The target is a SpoIIAA-like protein from Hymenobacter: MSLQLLTETSAISIYLDVDNQWLYADWHGHLTLARAQKCCTTLAYYVLQGQYTKIINDNTNVLSMSAEVSSWLANEYLPYVAVGGIKFIAWVNSPSMSAQCYTDIALGNLASPVVVRFTDTATACSWLQGAQFHSPNSIGAPVQNTHQLVELLQEHRTTAPLAEALKARLMSGSVYGQNRRNDRQ

The starting design is a 91-residue minibinder: MVDRLRIEFDLRNSSGASLPVTVVIDLKGRNQLTVIETYDVDGEPYLVHVGVARSDDDVKVFVTATRLDDPDSPFSLKPSRQEFEVRITEL

Computed backbone of the complex, before any changes:
């Protein structure tokens, strides 16, 4: 495993796994809504910039998670990164039982991305290496104006449907991609 | 709306021995579900994840296999890099 540090804060360390070409997010401490939103905004930036489809979400060092974080992840953040191209998340559990319970709530009705829970990083990585859908899904081209799209997350902290806003902006021609001039299939 | 599926594929070991696998997933109104099973394929143990995700009436299936006793793995949990031909039947 070859990890390149991308960003480090008191609440999260984000790495690129160079060998696997996915993001590795190592969270720390008590996850309040403000902290979670700030860290997730940074993580979303790398998702969009690099067009990654997979994340290791490591909660091994998470001490607590608030109910607001659970609700926000379920309704806003996870749908947002799914539209941004994330297909699979390997979620390594916090040792905190309450954080695990709030994680269960966040994932309870989730349609996308696929999230599978693990008790250790080694098993999570092994699963994520083989994760792919039966039917092919195209990986989107790099997204232009990533800062503008990430500002959606920063400016809309309430019940706004962020995933739909992102989808609309991507469809309005802000997308840099293989299908840009030749509108086929 | 699809809620219950039968998923079928062949699980192969490192020597090419094959085990047909059938998994039934009943979403029971959930939007995704992953089942985890272990299989022995001619003496080689595998951890298999089979999952279904449903969004806007689109149904996606994934199958992964991890060999549990691979001596060449740094963590002894290394995925088999095999392509699965998956048959999906609505029940």
């Amino acid at each position: 495993m070859s990890l390149q540090l991308l960003t480090e804060t008191s609440a999260i360390s984000i790495y690129l796994d160079v060998d696997n070409q996915w993001l590795y997010a190592d969270w720390h401490g008590h996850l309040t809504l403000a902290r979670a939103q700030k860290c997730c905004t940074t993580l979303a930036y790398y998702v969009l910039q690099g067009q990654y489809t997979k994340i290791i979400n490591d909660n091994t060092n998470v001490l607590s998670m608030s109910a607001e974080v659970s609700s926000w992840l379920a309704n806003e953040y996870l749908p947002y990164v799914a539209v941004g191209g994330i297909k699979f998340i390997a979620w390594v559990n916090s040792p905190s039982m309450s954080a695990q319970c709030y994680t269960d709530i966040a994932l309870g009705n989730l349609a996308s991305p696929v999230v599978v829970r693990f008790t250790d990083t080694a098993t999570a990585c092994s699963w994520l290496q083989g994760a792919q859908f039966h039917s092919p899904n195209s990986i989107g081209a790099p997204v232009q104006n990533t800062h503008q799209l990430v500002e959606l997350l920063q400016e809309h902290r309430t019940t706004a449907p962020l995933a739909e806003a992102l989808k609309a902006r991507l469809m309005s021609g802000s997308v840099y991609g293989q299908n840009r001039r030749n509108d086929r299939q | 709306m699809v809620d219950r599926l039968r998923i079928e594929f062949d699980l192969r070991n490192s020597s090419g021995a094959s085990l047909p696998v059938t998994v039934v997933i009943d979403l029971k109104g959930r939007n995704q579900l992953t089942v985890i099973e272990t299989y022995d394929v001619d003496g080689e143990p595998y951890l298999v994840h089979v999952g279904v995700a449903r969004s806007d009436d689109d149904v996606k299936v994934f199958v992964t296999a991890t060999r549990l006793d691979d001596p060449d793995s740094p963590f002894s949990l290394k995925p088999s890099r095999q392509e699965f031909e998956v048959r999906i039947t609505e029940l």

The site on the target includes a strand carrying V114, V115, V116 and F118, a helix running from T123 to G130, and nearby F88. One loop (N109 to P113) leads into the strand, and another, bearing F133 and H134, follows the helix. The binder meets this surface mainly with its own strands. Binder residues named below are numbered 86 or lower, and target residues 88 or higher.

Nothing here was measured at the bench: every structure and every outcome is a computer prediction.

Problem: In the first step, what do Q32Y, R54T and E83Q do to the starting design?

Solution: Predicted affinity decreases sharply, and the model cannot place the binder reliably. Q32, on binder strand 3, had hydrogen-bonded to the target backbone at L110, P113 and V115, while R54 only grazed A111 and E83 had no lasting contact. Tyrosine cannot reproduce the bonding pattern of a glutamine amide, so Q32Y is the likeliest cause, though it is not tested alone.

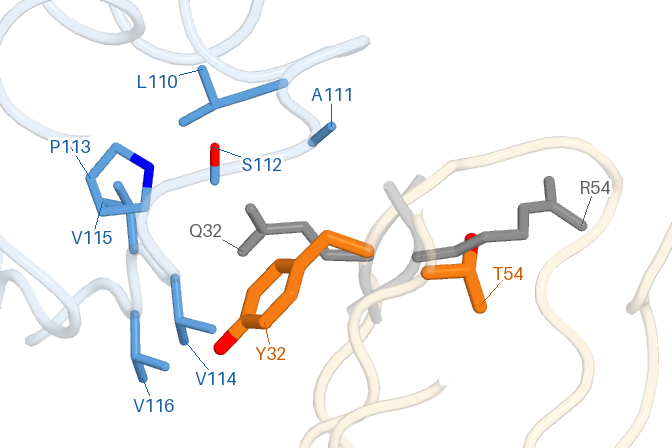
Q32Y and R54T on the earlier design's pose near target residues L110 to V116, with old side chains gray, new ones orange and target residues blue. Here and below, any dashes link polar atoms that lie close in one sampled model; the discussion ignores those that don't recur across predictions.

Problem: How does the starting design respond to K60L, T64M and T66F, all on strand 5?

Solution: Again there is a large decrease in predicted affinity, with no dependable binding pose. K60 had rested on the target's F133, T64 lay against W127, G130 and A131, and T66 hydrogen-bonded to S126. Both threonines face the target helix, and the larger replacements may crowd it.

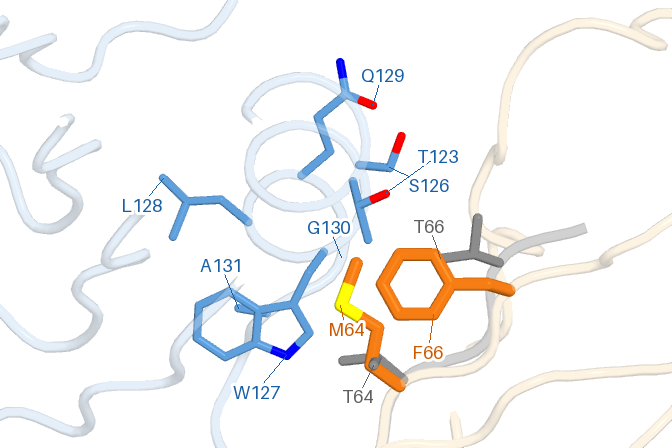
T64M and T66F beside the target's S126, W127, G130 and A131.

Problem: What happens with the single substitution F62Y?

Solution: Predicted affinity is essentially unchanged, and the starting design stays. On strand 5, tyrosine nestles among the same target residues as phenylalanine: F88, V114, W127 and F133. This hydrophobic patch appears to accept the added hydroxyl without rewarding it.

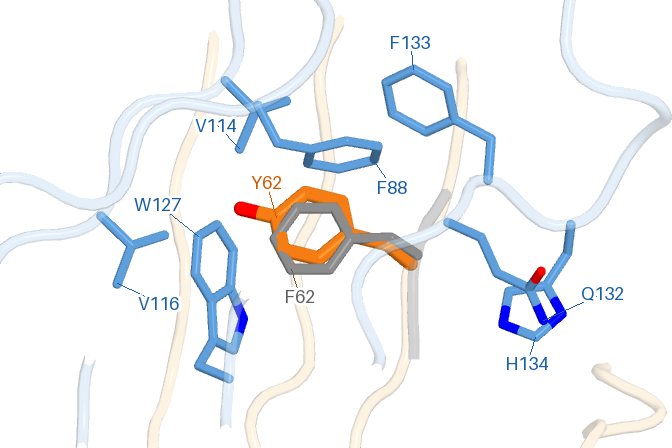
F62Y among the target's F88, V114, W127 and F133.

Problem: What comes of pairing H49W with T66L?

Solution: Predicted affinity increases, making this the best design so far. On strand 4, H49 touched only the target's W127, whereas tryptophan also reaches F118 and T123. L66 gives up the threonine's hydrogen bond to S126 and lies against S126 and W127, and the binder's T64 gains a hydrogen bond to W127. Fuller nonpolar coverage around W127 plausibly explains the gain, but the credit belongs to the pair. Both substitutions are carried forward.

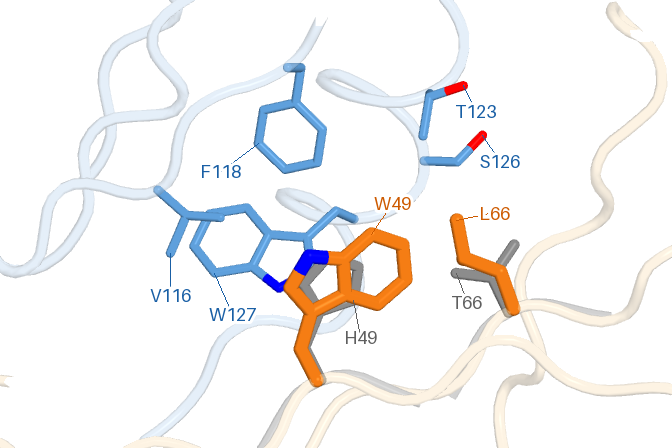
H49W and T66L with the target's F118, T123, S126 and W127.

Problem: With that pair in place, what do W49F, P79F and F84L do?

Solution: Predicted affinity holds about level, so none is kept. F49 still meets the target's F118 and W127, trading T123 for V116, which suggests that a smaller aromatic ring can serve here. On strand 6, F79 only brushes S126, where proline sat snugly. In a binder loop, L84 loses the backbone hydrogen bond that F84 made to H134 and most of that contact, at no evident net cost.

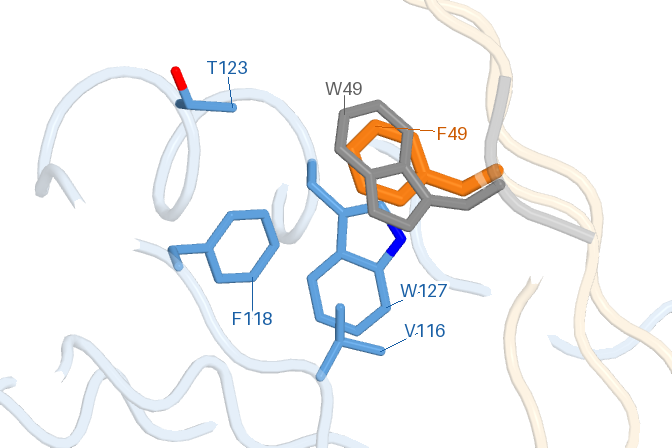
W49F next to the target's V116, F118, T123 and W127.

Problem: How does the best design so far take V61F, F62W and R81L?

Solution: Predicted affinity decreases, and the variant is dropped. F61 keeps the backbone-to-backbone hydrogen bond with the target's H134, and loop position 81 remains a marginal contact near Q129. The clearest change is at 62, where tryptophan retains F88, V114 and F133 but loses V116 and W127. The double ring may fit this patch less well than a single one, though the other substitutions could contribute.

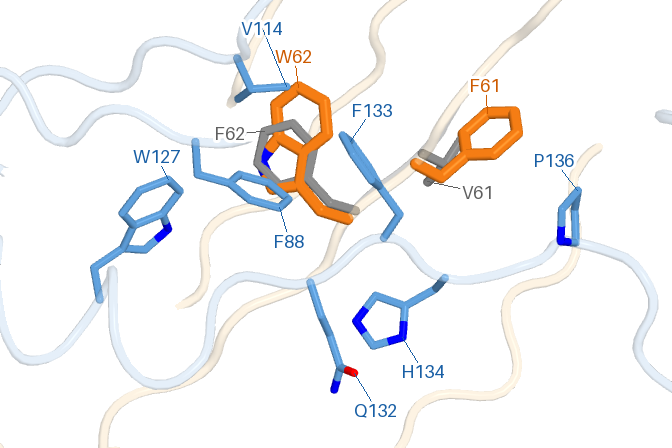
F62W and V61F, with the old binder laid onto the new pose, near the target's F88, V114, W127, F133 and H134.

Problem: What is the effect of T64V alone?

Solution: It brings an increase in predicted affinity and is carried into the best design so far. T64 had hydrogen-bonded to the target's W127 and touched W127 and G130. Valine forfeits the bond but contacts W127, G130 and A131. Because a methyl replaces a hydroxyl with little change in shape, the inference is that this spot on the target prefers a nonpolar surface to a polar partner.

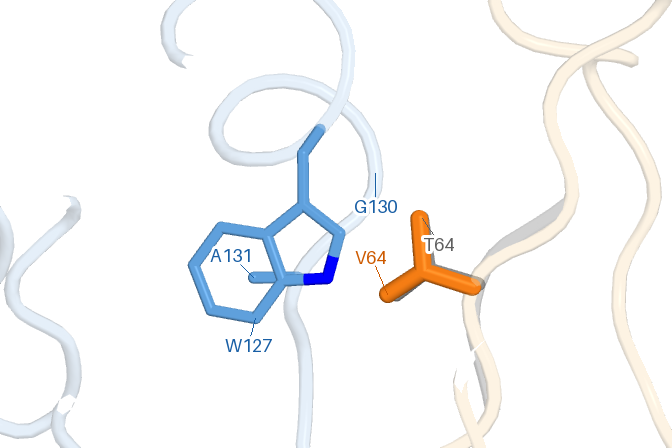
T64V against the target's W127, G130 and A131.

Problem: What follows from A53P, V63I and E83L?

Solution: Predicted affinity decreases steeply, despite some added contacts. P53 settles against the target's V114 and F133, I63 leans more firmly on H134, and the binder's Q32 gains a hydrogen bond to the A111 backbone. Meanwhile L83 loses a faint contact with Q132, and the binder's T34 leaves V116. These shifts hardly explain so large a drop. Proline lacks a backbone NH and may disturb strand 4.

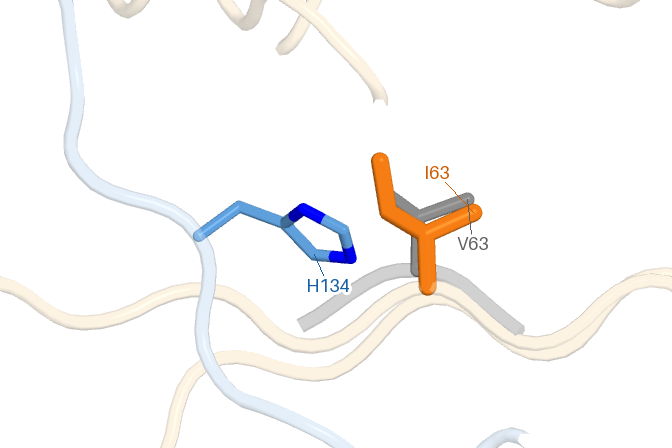
V63I beside the target's H134, with the old binder laid onto the new pose.

Problem: Where do D58Y and V64F take the design?

Solution: The decrease in predicted affinity is large, and no trustworthy complex emerges. D58, on strand 5, had no consistent target contact, but V64 sat against W127, G130 and A131. Glycine and alanine let a partner come very close to the target backbone, probably too close to leave room for a phenyl ring.

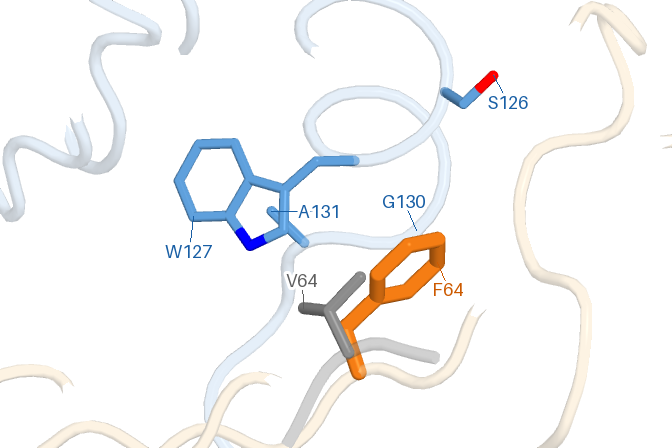
V64F with the target's S126, W127, G130 and A131.

Problem: What is the result of T34W, A53L and L66R together?

Solution: Predicted affinity decreases. On strand 3, W34 keeps the contact with the target's V116 and adds a hydrogen bond to the V115 backbone, while L53 rests on V114 and F133. However, R66 exchanges leucine's nonpolar contact with S126 and W127 for a hydrogen bond to the S126 backbone, and the binder's F62 loses F133. The lost hydrophobic contacts may outweigh the new bonds.

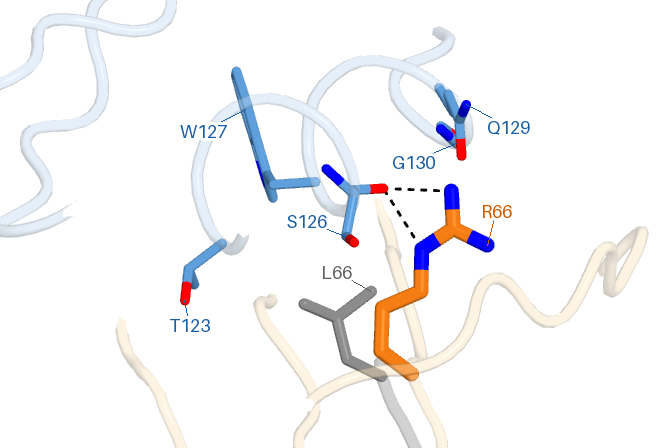
L66R near the target's T123, S126, W127 and Q129.

Problem: How do N31A, W49F and V64A fare?

Solution: They bring a large decrease in predicted affinity. In a binder loop, A31 still touches the target's A111 but loses asparagine's hydrogen bond to the N109 backbone. A64 scarcely reaches W127 and G130, and a new contact between the binder's R81 and Q129 does not compensate. F49 sits as it did in step 5, where it was tolerated, so suspicion falls on the two alanines.

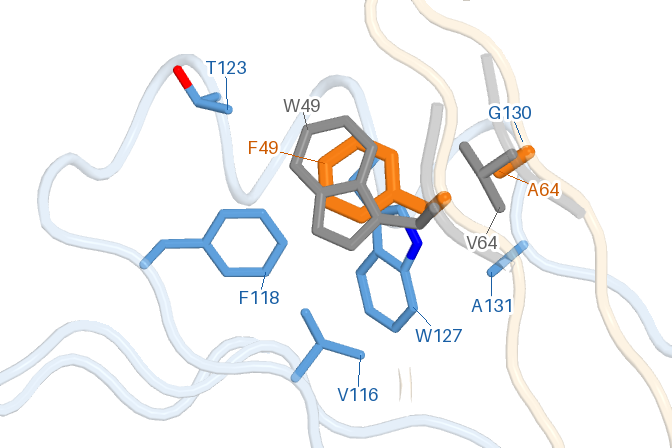
W49F and V64A facing the target's V116, F118, W127, G130 and A131.

Problem: What happens when L66F is combined with F84A?

Solution: Predicted affinity decreases markedly. F66 touches the target's S126 and W127 just as leucine did, while A84 loses phenylalanine's contact with H134. That loss may matter, although weakening the same contact in step 5 did no clear harm. Alternatively, the rigid ring at 66 may fit the helix poorly. The contacts do not settle it.

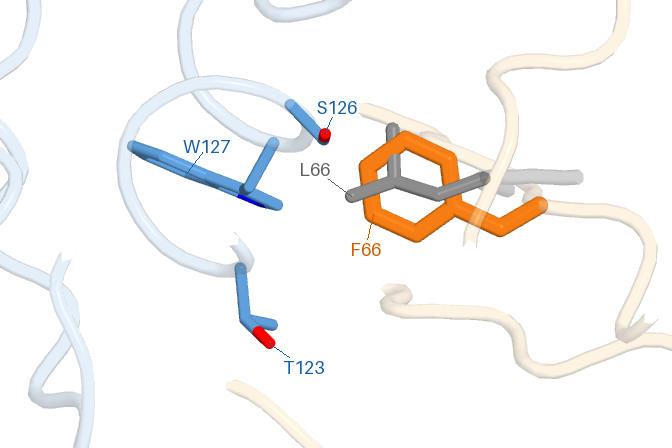
L66F beside the target's T123, S126 and W127.

Problem: What do W49R, F62I and F84H do as a set?

Solution: Predicted affinity decreases greatly, and the binder's position becomes uncertain. W49 had covered the target's F118, T123 and W127, F62 had filled the patch between F88, V114, W127 and F133, and F84 had leaned on H134. Putting a charge at 49 and removing the ring at 62 probably strips away much of the hydrophobic center of the interface.

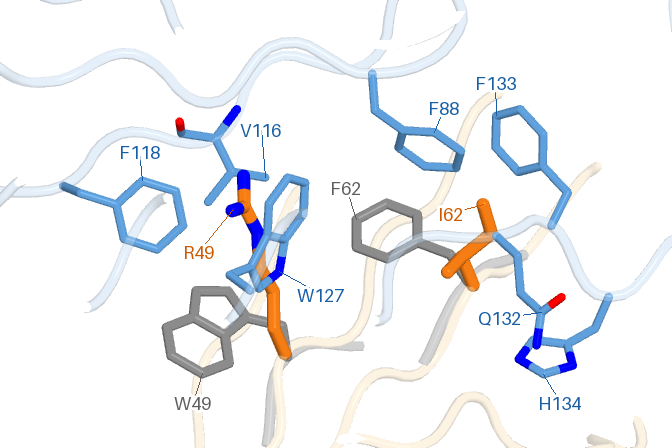
F62I and W49R on the earlier design's pose, near the target's F88, F118, W127 and F133.

Problem: And what of F62L, V64A and P79H?

Solution: The outcome is a steep decrease in predicted affinity, without a credible pose. P79 had only skimmed the target's S126 and Q129, but F62 and V64 both lay against W127. Shrinking these two neighbors together would be expected to leave a gap there, although neither is tested separately.

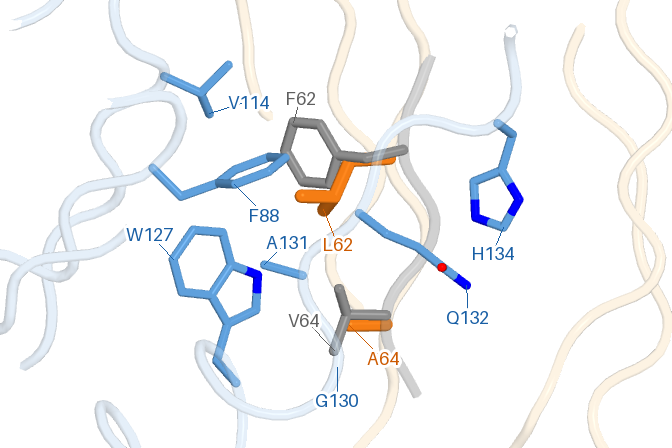
F62L and V64A with the target's F88, V114, W127, G130 and A131.

Problem: How does V64F behave when its partner is D58L?

Solution: As in step 9, predicted affinity decreases sharply and the model finds no reliable arrangement. D58 had no stable target contact to lose, whereas V64 fitted against W127, G130 and A131. The repeat strengthens the case against a bulky residue at 64, though both variants also remove the aspartate.

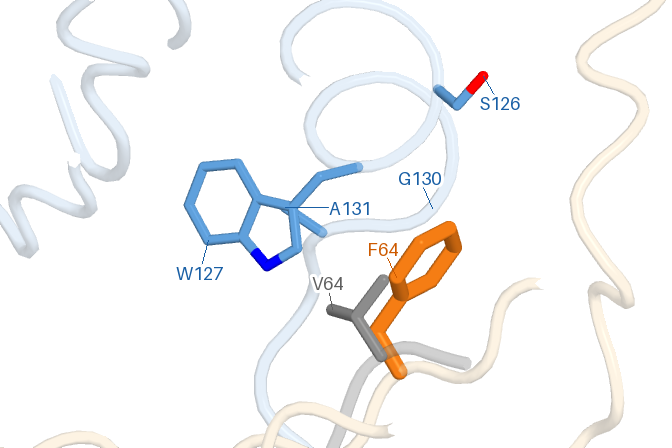
V64F near the target's W127, G130 and A131.

Problem: What changes with D3E, L47K and K60R?

Solution: Predicted affinity increases, and all three join the best design so far. Neither position 3, in a loop, nor 47, on strand 4, contacts the target steadily before or after. R60 rests on the target's F133, as lysine did. Arginine's flat, charged tip can stack well on an aromatic ring, but the contacts do not explain the gain, and no one substitution can claim it.

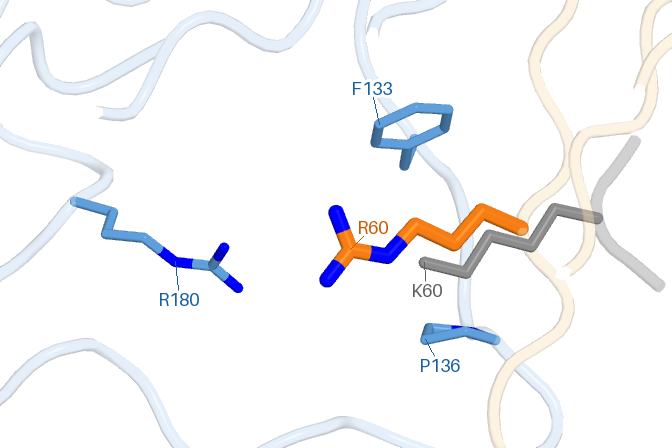
K60R with the target's F133, P136 and R180.

Problem: What do D58H, L77S and V86L make of this design?

Solution: Predicted affinity stays much the same, and they are not adopted. H58 loses the aspartate's glancing contacts with the target's S138 and I139. On strand 6, S77 leaves T123 and just brushes S126, while loop residue L86 touches H134 as valine did. The binder's P79 shifts from S126 to Q129, and L66 slips off W127. The rim of the interface seems able to absorb such changes.

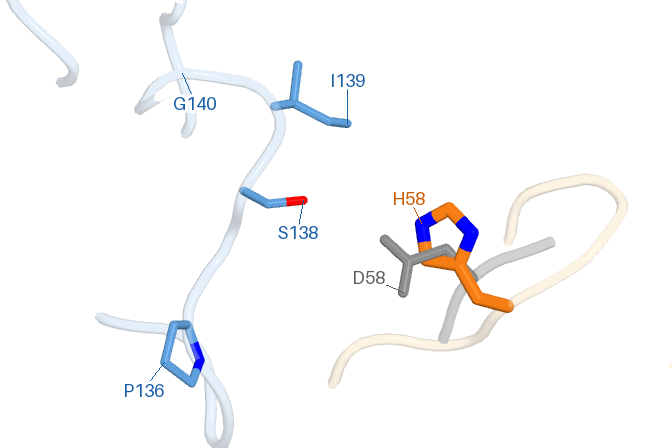
D58H near the target's P136, S138, I139 and G140.

The best design overall comes from step 16 and carries D3E, L47K, H49W, K60R, T64V and T66L. Its predicted affinity is far above that of the start, and its interface is modelled with confidence.

Its sequence is: MVERLRIEFDLRNSSGASLPVTVVIDLKGRNQLTVIETYDVDGEPYKVWVGVARSDDDVRVFVVALRLDDPDSPFSLKPSRQEFEVRITEL

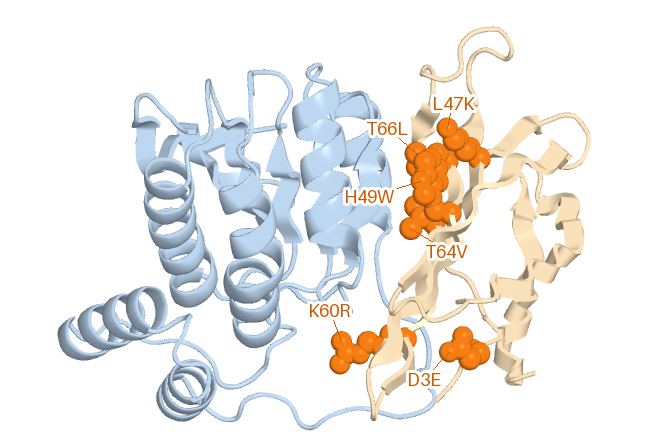
The final complex, with the target pale blue, the binder pale orange and the side chains that differ from the start as orange spheres.

For this target, the predictions favor a close-fitting hydrophobic cluster around its W127. Binder position 49 suits an aromatic residue, tryptophan or apparently phenylalanine, that also reaches F118. Position 62 suits phenylalanine or tyrosine, set among F88, V114, W127 and F133. Position 64 favors valine, the one preference for a new residue shown by a lone substitution, and 66 does well with leucine along the helix.

Around that cluster, the favored designs keep N31 and Q32 hydrogen-bonded to the target backbone, T34 against V116, the backbone of V61 bonded to H134, and arginine or lysine at 60 against F133. Positions 77, 79 and 86 look more forgiving.

The substitutions to avoid are inferred from combinations, so they are less certain: larger side chains or alanine at 64, tryptophan or aliphatic residues at 62, arginine at 49 or 66, phenylalanine at 66, proline at 53, and loss of the amides at 31 and 32. At the center of this site, the predictions favor nonpolar side chains of matching size over extra bulk or extra hydrogen bonds.